# Mutational Analysis of a Minibinder Designed Against a HigA Family Antidote Protein

The binder covered a largely helical surface of a bacterial HigA family addiction module antidote protein, where aromatic and aliphatic side chains lay among exposed backbone groups and charged residues. All structures and binding outcomes described here were computed, and none was measured.

Target sequence: MQPLGITANGLSRELRVPVTRISEIVKGRRAITADTALRLGRYFGNTPQFWMNLQTSYELEMTERQSKTEIERYIHPRKAA

Starting sequence of the 92-residue minibinder: SSIAEQFISLLESMDDPDAKQMAKVLKSMLERAAEGGEEEGEEEEEGGDDDEENESAFYILLKMLMRRMKKLREENPELDKLYKRLIKFLRQ

Co-folded model of the target and the binder:
Amino acid sequence: MQPLGITANGLSRELRVPVTRISEIVKGRRAITADTALRLGRYFGNTPQFWMNLQTSYELEMTERQSKTEIERYIHPRKAA
Amino acid sequence: SSIAEQFISLLESMDDPDAKQMAKVLKSMLERAAEGGEEEGEEEEEGGDDDEENESAFYILLKMLMRRMKKLREENPELDKLYKRLIKFLRQ
């Protein structure tokens, strides 16, 4: 497969981060941190908040799929007013 | 390319700010590919064996974004269908 435009190496160069940071984020083994979000936002012209929200939503979803039943079993809501 | 454009158009048409931002990112990479023609450094492979590092930025960003937006795919079967076709196309 031939690359279309820049490669992952090219992108990492533009962002001035190690290419392994990019690959680990793609694989889900590394979070999109605030530093990475700022770099992506600068490069693509969207807000860093978009990238941070993307990561936060992902973490909540993954944690819910893994632990929701256990959390609900042991943590009880405070009484409603 | 045609399917990539369809995917991006679908994202742009959604009344969802995150989908629109995703479209902006992917469109930027698609336009760079069309604009650049040749990167500096010709096509010659340098022999790196890490396939991920030689993957297109478009493909990598598509995977990065869609991994983190499973809820969007689950709520939009048409988007999910196009995503799967696009991944199949890009994998060859």

In the starting model, binder helix 2 lay across target Phe44, Phe50 and Trp51. An acidic loop passed target Ala8 and Asn9, and helix 3 extended from target Ile6 toward Tyr58. Each variant was made by mutating the best design so far.

1. Binder Lys70, which rested against target Glu61 from helix 4, was mutated to Ser. The predicted effect on binding was favorable, and the mutation was carried forward. Ser70 formed a hydrogen bond with Glu61, although the benefit may equally have come from removing a long, flexible side chain at the edge of the interface.

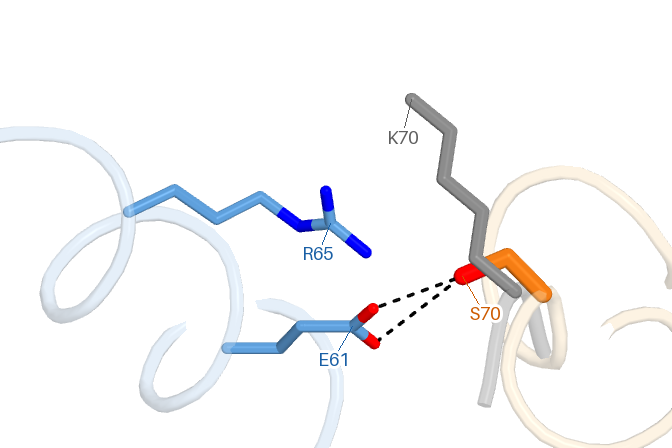
Lys70 to Ser beside target Glu61 and Arg65, with the old side chain in gray, the new one in orange and target residues in blue. In every panel, a dashed line is a polar contact in that particular model; some don't hold up in repeat predictions, and the text doesn't count them.

2. Binder Lys71, in helix 4 and without a persistent target contact, was mutated to Arg. This variant was expected to bind on par with the best design so far and was not retained. Arg71 also found no lasting partner, so exchanging one positive side chain for another probably mattered little.

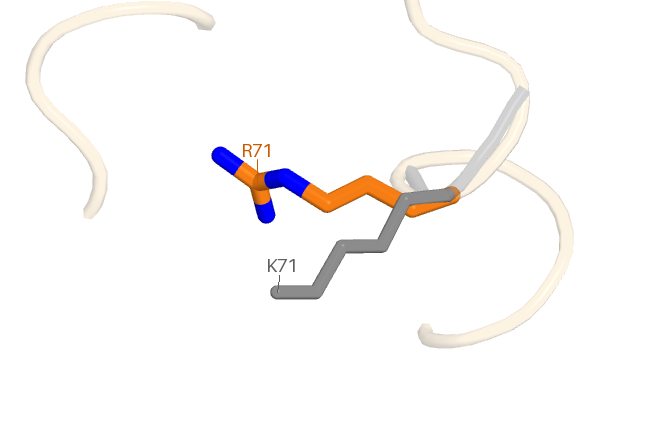
Lys71 to Arg, with no target residue near enough to be drawn.

3. Binder Phe58, a helix 3 residue that made no sustained contact with the target, was mutated to Trp. In the model this appeared to impair binding severely, and Phe58 was kept. Trp58 did not engage the target either, but packing was lost elsewhere, including that of binder Leu61 against target Leu11. The larger ring may have disturbed the seating of the binder's helices.

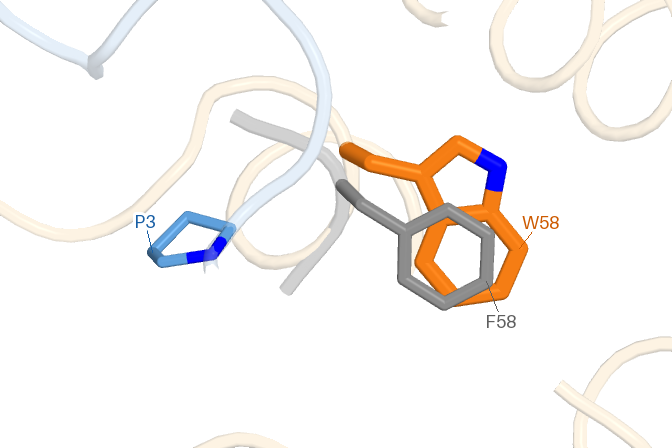
Phe58 to Trp, shown with target Pro3.

4. Binder Ile60 and Leu61 in helix 3 were both mutated to Val. Ile60 had touched target Ala8 and Val26, and Leu61 had touched target Leu11 and Phe44. Predicted binding surpassed that of the best design so far, and both mutations were adopted. Val60 kept the same partners while Val61 only grazed its own, and binder Arg32 and Ala57 gained contacts with target Tyr43 and Thr7, respectively. Smaller side chains may have let neighboring residues settle closer, but neither mutation was tested alone.

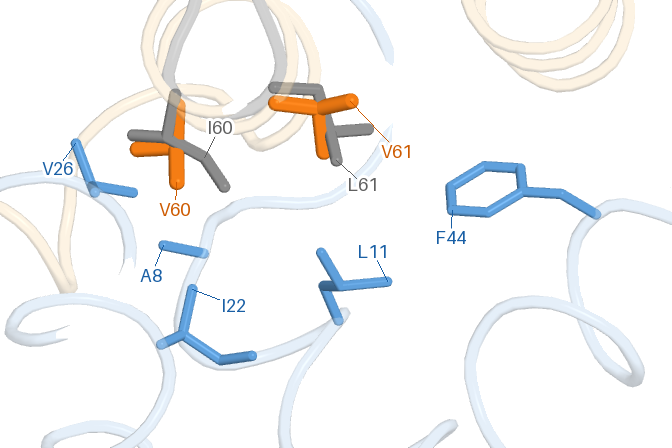
Ile60 to Val and Leu61 to Val among target Ala8, Leu11, Ile22, Val26 and Phe44.

5. Binder Met29 in helix 2, which lay against target Phe44, was mutated to Tyr. The computed effect on binding was strongly detrimental, and the variant was discarded. Tyr29 reached target Ile6 as well as Phe44, but binder Arg32 lost its hydrogen bond to the backbone of target Tyr43, and binder Ala57 left target Leu11. A rigid ring probably fitted this site less readily than flexible methionine.

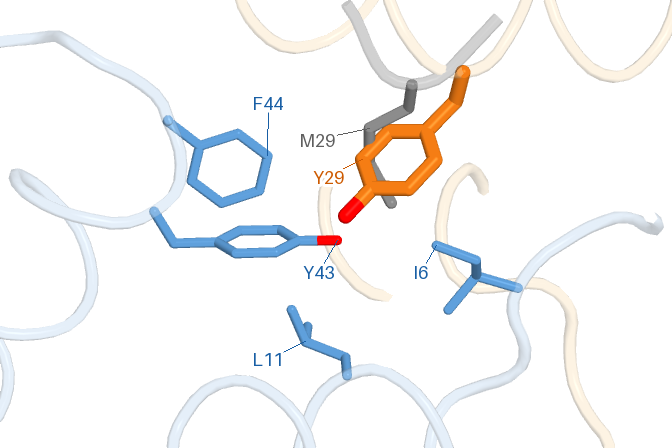
Met29 to Tyr near target Ile6, Leu11, Tyr43 and Phe44.

6. Binder Gly37, a loop residue with no regular partner on the target, was mutated to Ala. This appeared to have no effect on modelled binding and was not carried forward. Ala37 likewise made no lasting contact, so its methyl group presumably had nothing to pack against.

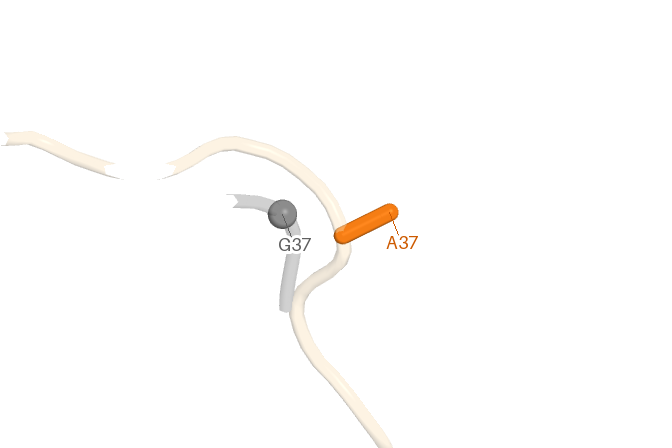
Gly37 to Ala, with no target residue within drawing range.

7. Binder Glu44 was mutated to Lys, Glu53 to Met, Leu65 to Ser and Arg91 to Tyr. In the loop, Glu44 had brushed target Asn9, and Glu53 had contacted Asn9 and Val19. Leu65 in helix 3 had packed against target Phe50 and Trp51, whereas Arg91 in helix 5 had no stable partner. The variant was expected to bind far more weakly than the best design so far and was rejected. Met53 broadened its contacts, Lys44 and Tyr91 held none, and Ser65 only skimmed target Trp51 and Leu54. Placing a small polar residue on the aromatic patch was a plausible cause, though it was not isolated.

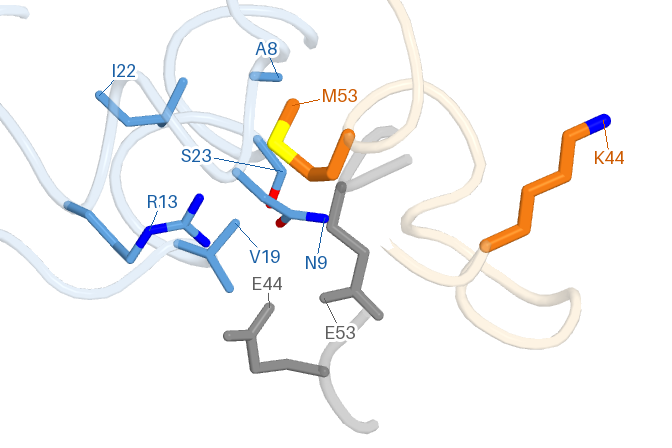
Glu53 to Met and Glu44 to Lys, with target Ala8, Asn9, Arg13, Val19, Ile22 and Ser23.

8. Binder Arg67 in helix 3 was mutated to Pro. It had hydrogen-bonded to the backbone of target Val26 and Lys27 and lain against Gly28 and Tyr58. Predicted binding trailed that of the best design so far by a wide margin, and Arg67 was kept. Pro67 retained only the Tyr58 contact, and binder Met64 and Arg68 also lost packing. Proline cannot donate the lost hydrogen bonds and probably distorted the helix as well.

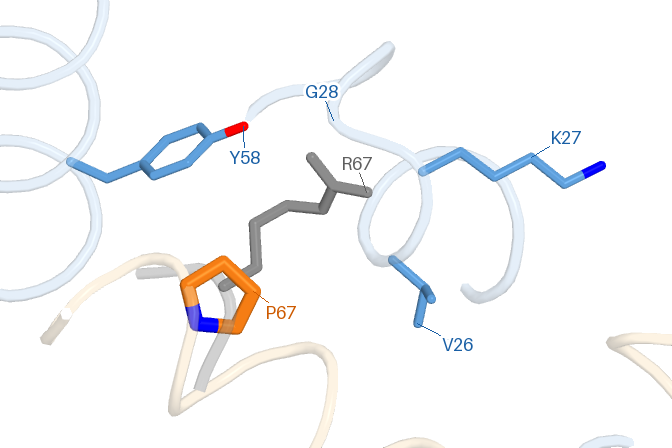
Arg67 to Pro beside target Val26, Lys27, Gly28 and Tyr58.

9. Binder Asp18 was mutated to Asn, Gln21 to Glu, and both Lys24 and Lys71 to Arg. In helix 2, Asp18 and Gln21 had touched target Phe50, Gln21 had hydrogen-bonded to target Asn46, and Lys24 to the backbone of target Gly45. Lys71 by now rested on target Glu61. The predicted effect on binding was favorable, and all four mutations were adopted. Asn18 stayed on Phe50, Glu21 added packing against Asn46, and Arg24 bonded to the backbone of both Phe44 and Gly45 of the target, as its branched guanidinium group allows. Arg71 scarcely reached Glu61 and had been neutral alone, so the gain probably arose in helix 2.

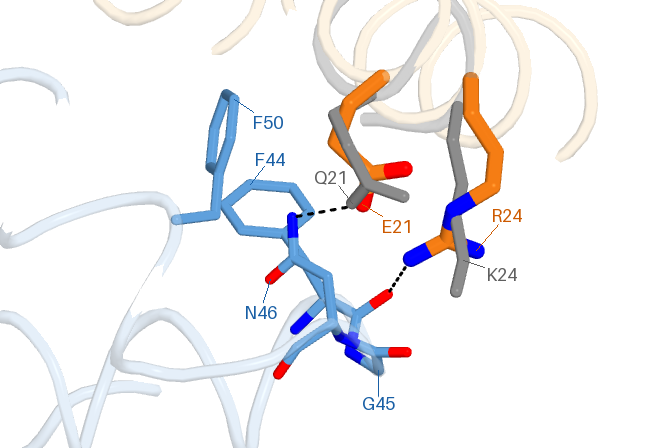
Gln21 to Glu and Lys24 to Arg, with target Phe44, Gly45, Asn46 and Phe50.

10. Binder Asp51, a loop residue without a lasting contact, was mutated to Ala, and Ser70, now only lightly touching target Glu61 and Arg65, to Pro. The variant was expected to bind about as well as the best design so far and was set aside. Ala51 remained unengaged, and Pro70 grazed target Tyr58, Met62 and Arg65. This suggested that the serine hydroxyl was dispensable by this stage.

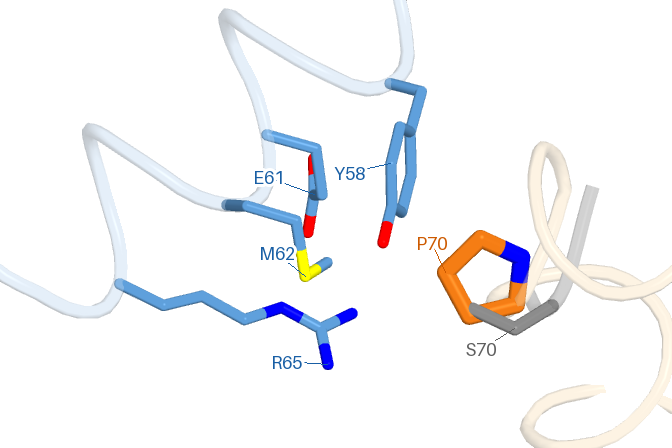
Ser70 to Pro near target Tyr58, Glu61, Met62 and Arg65.

11. In binder helix 3, Tyr59, which had no persistent target contact, was mutated to Gly, and Leu65, which lay on target Phe50 and Trp51, to Phe. The pair appeared to impair modelled binding and was dropped. Gly59 made no steady contact, Phe65 exchanged Trp51 for target Leu54, and binder Arg24 lost its bond to target Gly45. The ring may have displaced helix 2, or glycine may have destabilized helix 3.

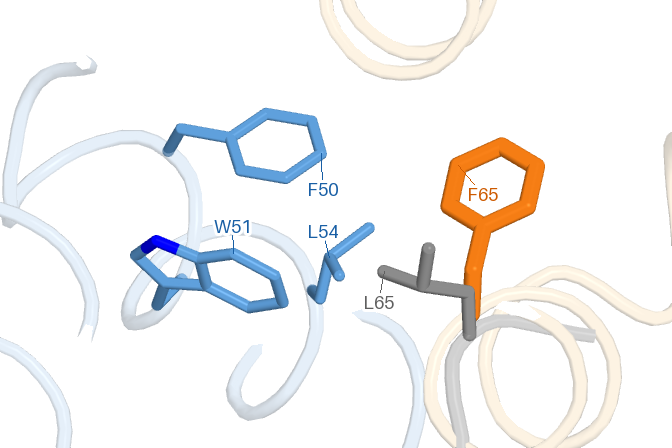
Leu65 to Phe beside target Phe50, Trp51 and Leu54.

12. Binder Ser28 was mutated to Val, Glu53 to Gly, Asn54 to Lys and Val60 to Phe. Ser28 in helix 2 and Asn54 in the loop had brushed target Phe44 and Thr7, respectively. Glu53 had contacted target Asn9 and Val19, and Val60 target Ala8 and Val26. Predicted binding resembled that of the best design so far, which was left unchanged. Val28 packed against Phe44, Phe60 additionally reached target Ile22 and Ser23, and Lys54 stayed peripheral. Gly53 kept the backbone bond to Asn9, which needs no side chain. The added packing brought no evident advantage, perhaps because gains and losses offset one another.

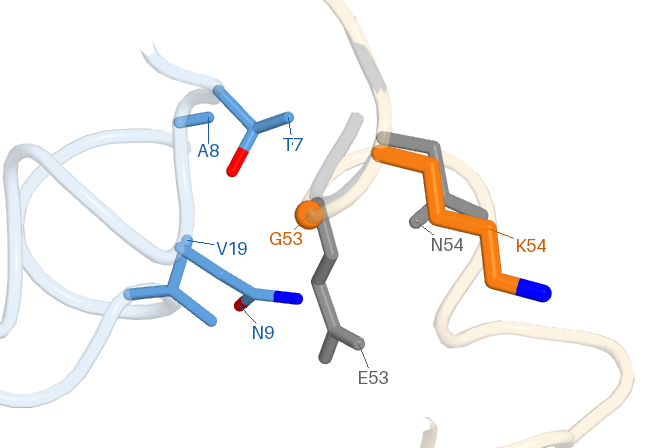
Glu53 to Gly and Asn54 to Lys, with target Thr7, Ala8, Asn9 and Val19.

13. Binder Glu40 and Glu52 were mutated to Asp, Glu53 to Ile and Arg68 to Asn. In the loop, Glu40 had grazed target Arg13, Glu52 had touched target Ser23 and formed a salt bridge with Lys27, and Glu53 had met target Asn9 and Val19. From helix 3, Arg68 had hydrogen-bonded to target Gln55 and the backbone of Ile25 and Arg30, while packing among Ile25, Ile32, Leu54 and Tyr58. The computed effect on binding was strongly detrimental, and the variant was rejected. Asp40 gained a salt bridge to Arg13, Asp52 lost the one to Lys27, and Ile53 kept the earlier contacts. Asn68 reached only Leu54 and Tyr58, and binder Arg67 switched hydrogen-bond partners. Disruption of this arginine network was the likeliest cause, although the loop mutations may have contributed.

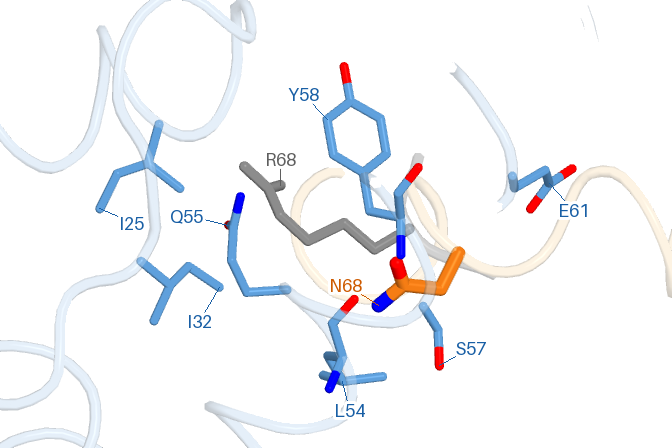
Arg68 to Asn among target Ile25, Ile32, Leu54, Gln55 and Tyr58.

14. Binder Arg85 in helix 5, which lacked any sustained target contact, was mutated to Glu. Binding was expected to be on par with the best design so far, and the mutation was not retained. Glu85 was equally unengaged, which probably explained why the charge reversal was tolerated.

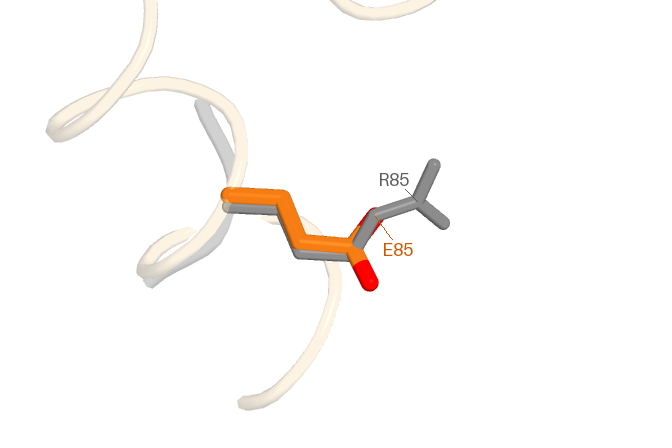
Arg85 to Glu, with no target residue close enough to appear.

15. In binder helix 4, Ser70, in marginal contact with target Glu61 and Arg65, was mutated to Pro, and Arg73, which had no regular partner, to Leu. These mutations appeared to leave modelled binding unchanged and were not adopted. Pro70 packed against target Met62, while Leu73 found no partner. A compact residue again seemed sufficient at position 70.

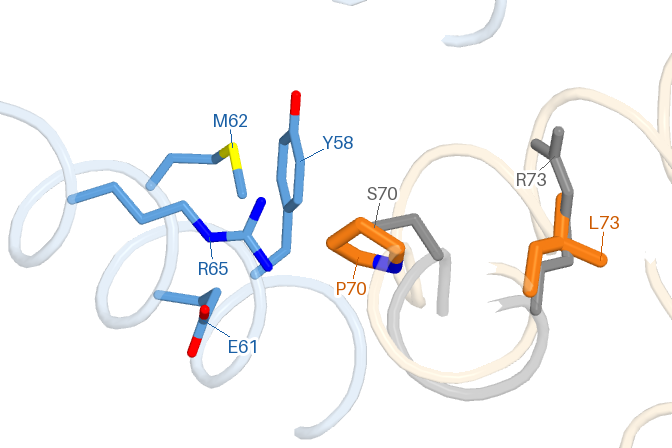
Ser70 to Pro and Arg73 to Leu, with target Tyr58, Glu61, Met62 and Arg65.

16. In binder helix 3, Met64 was mutated to Ile and Leu65 to Phe. Met64 had lain against target Ile25, Val26 and Ile32, and Leu65 against target Phe50 and Trp51. Predicted binding trailed that of the best design so far, and the variant was discarded. Ile64 no longer reached Ile32, and although Phe65 added target Leu54, binder Arg24 again lost its bond to target Gly45. The parallel with variant 11 implicated the bulk of phenylalanine, but Leu65 to Phe was never tested alone.

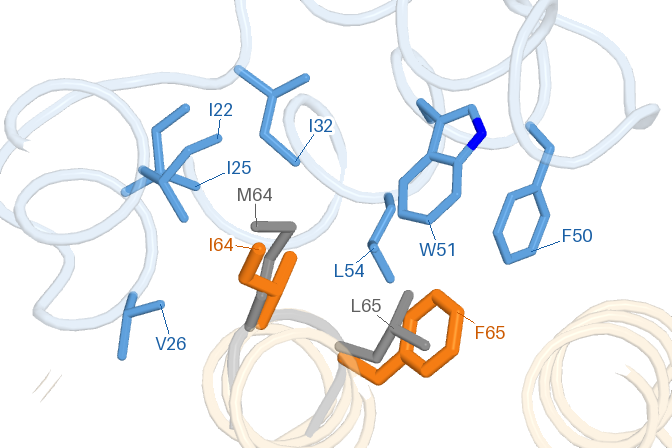
Met64 to Ile and Leu65 to Phe among target Ile25, Val26, Ile32, Phe50, Trp51 and Leu54.

The best design overall was variant 9, which carried Asp18 to Asn, Gln21 to Glu, Lys24 to Arg, Ile60 to Val, Leu61 to Val, Lys70 to Ser and Lys71 to Arg. It was predicted to bind far better than the starting design, and its interface was modelled with confidence.

Final sequence: SSIAEQFISLLESMDDPNAKEMARVLKSMLERAAEGGEEEGEEEEEGGDDDEENESAFYVVLKMLMRRMSRLREENPELDKLYKRLIKFLRQ

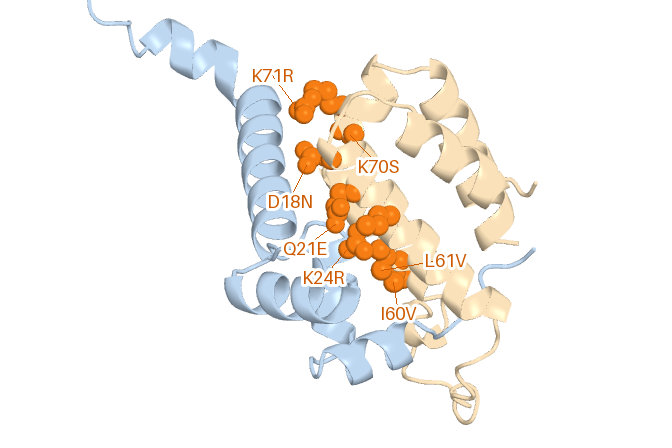
The final complex, with the target in pale blue, the binder in pale orange and side chains that differ from the start as orange spheres.

Taken together, the predictions favored a binder anchored by helix 3. Arginines at binder positions 67 and 68 supplied long hydrogen-bond donors to the target backbone between Ile25 and Arg30. Beside them, Met64 reached target Ile25, Val26 and Ile32, the medium-sized aliphatic Leu65 covered target Phe50 and Trp51, and valines were favored as a pair at positions 60 and 61. In helix 2, the preferred arrangement was a flexible Met29 on target Phe44, with polar Asn18, Glu21 and Arg24 along the rim of the aromatic patch. The binder loop met target Ala8 and Asn9 through its backbone, and a compact residue suited position 70.

The predictions disfavored larger aromatic residues at binder positions 29 and 58 and proline at 67. Less certainly, because other mutations accompanied them, they also disfavored Ile at 64, Ser or Phe at 65 and Asn at 68. Additional contacts often failed to improve predicted binding, particularly where existing hydrogen bonds to the target backbone were lost.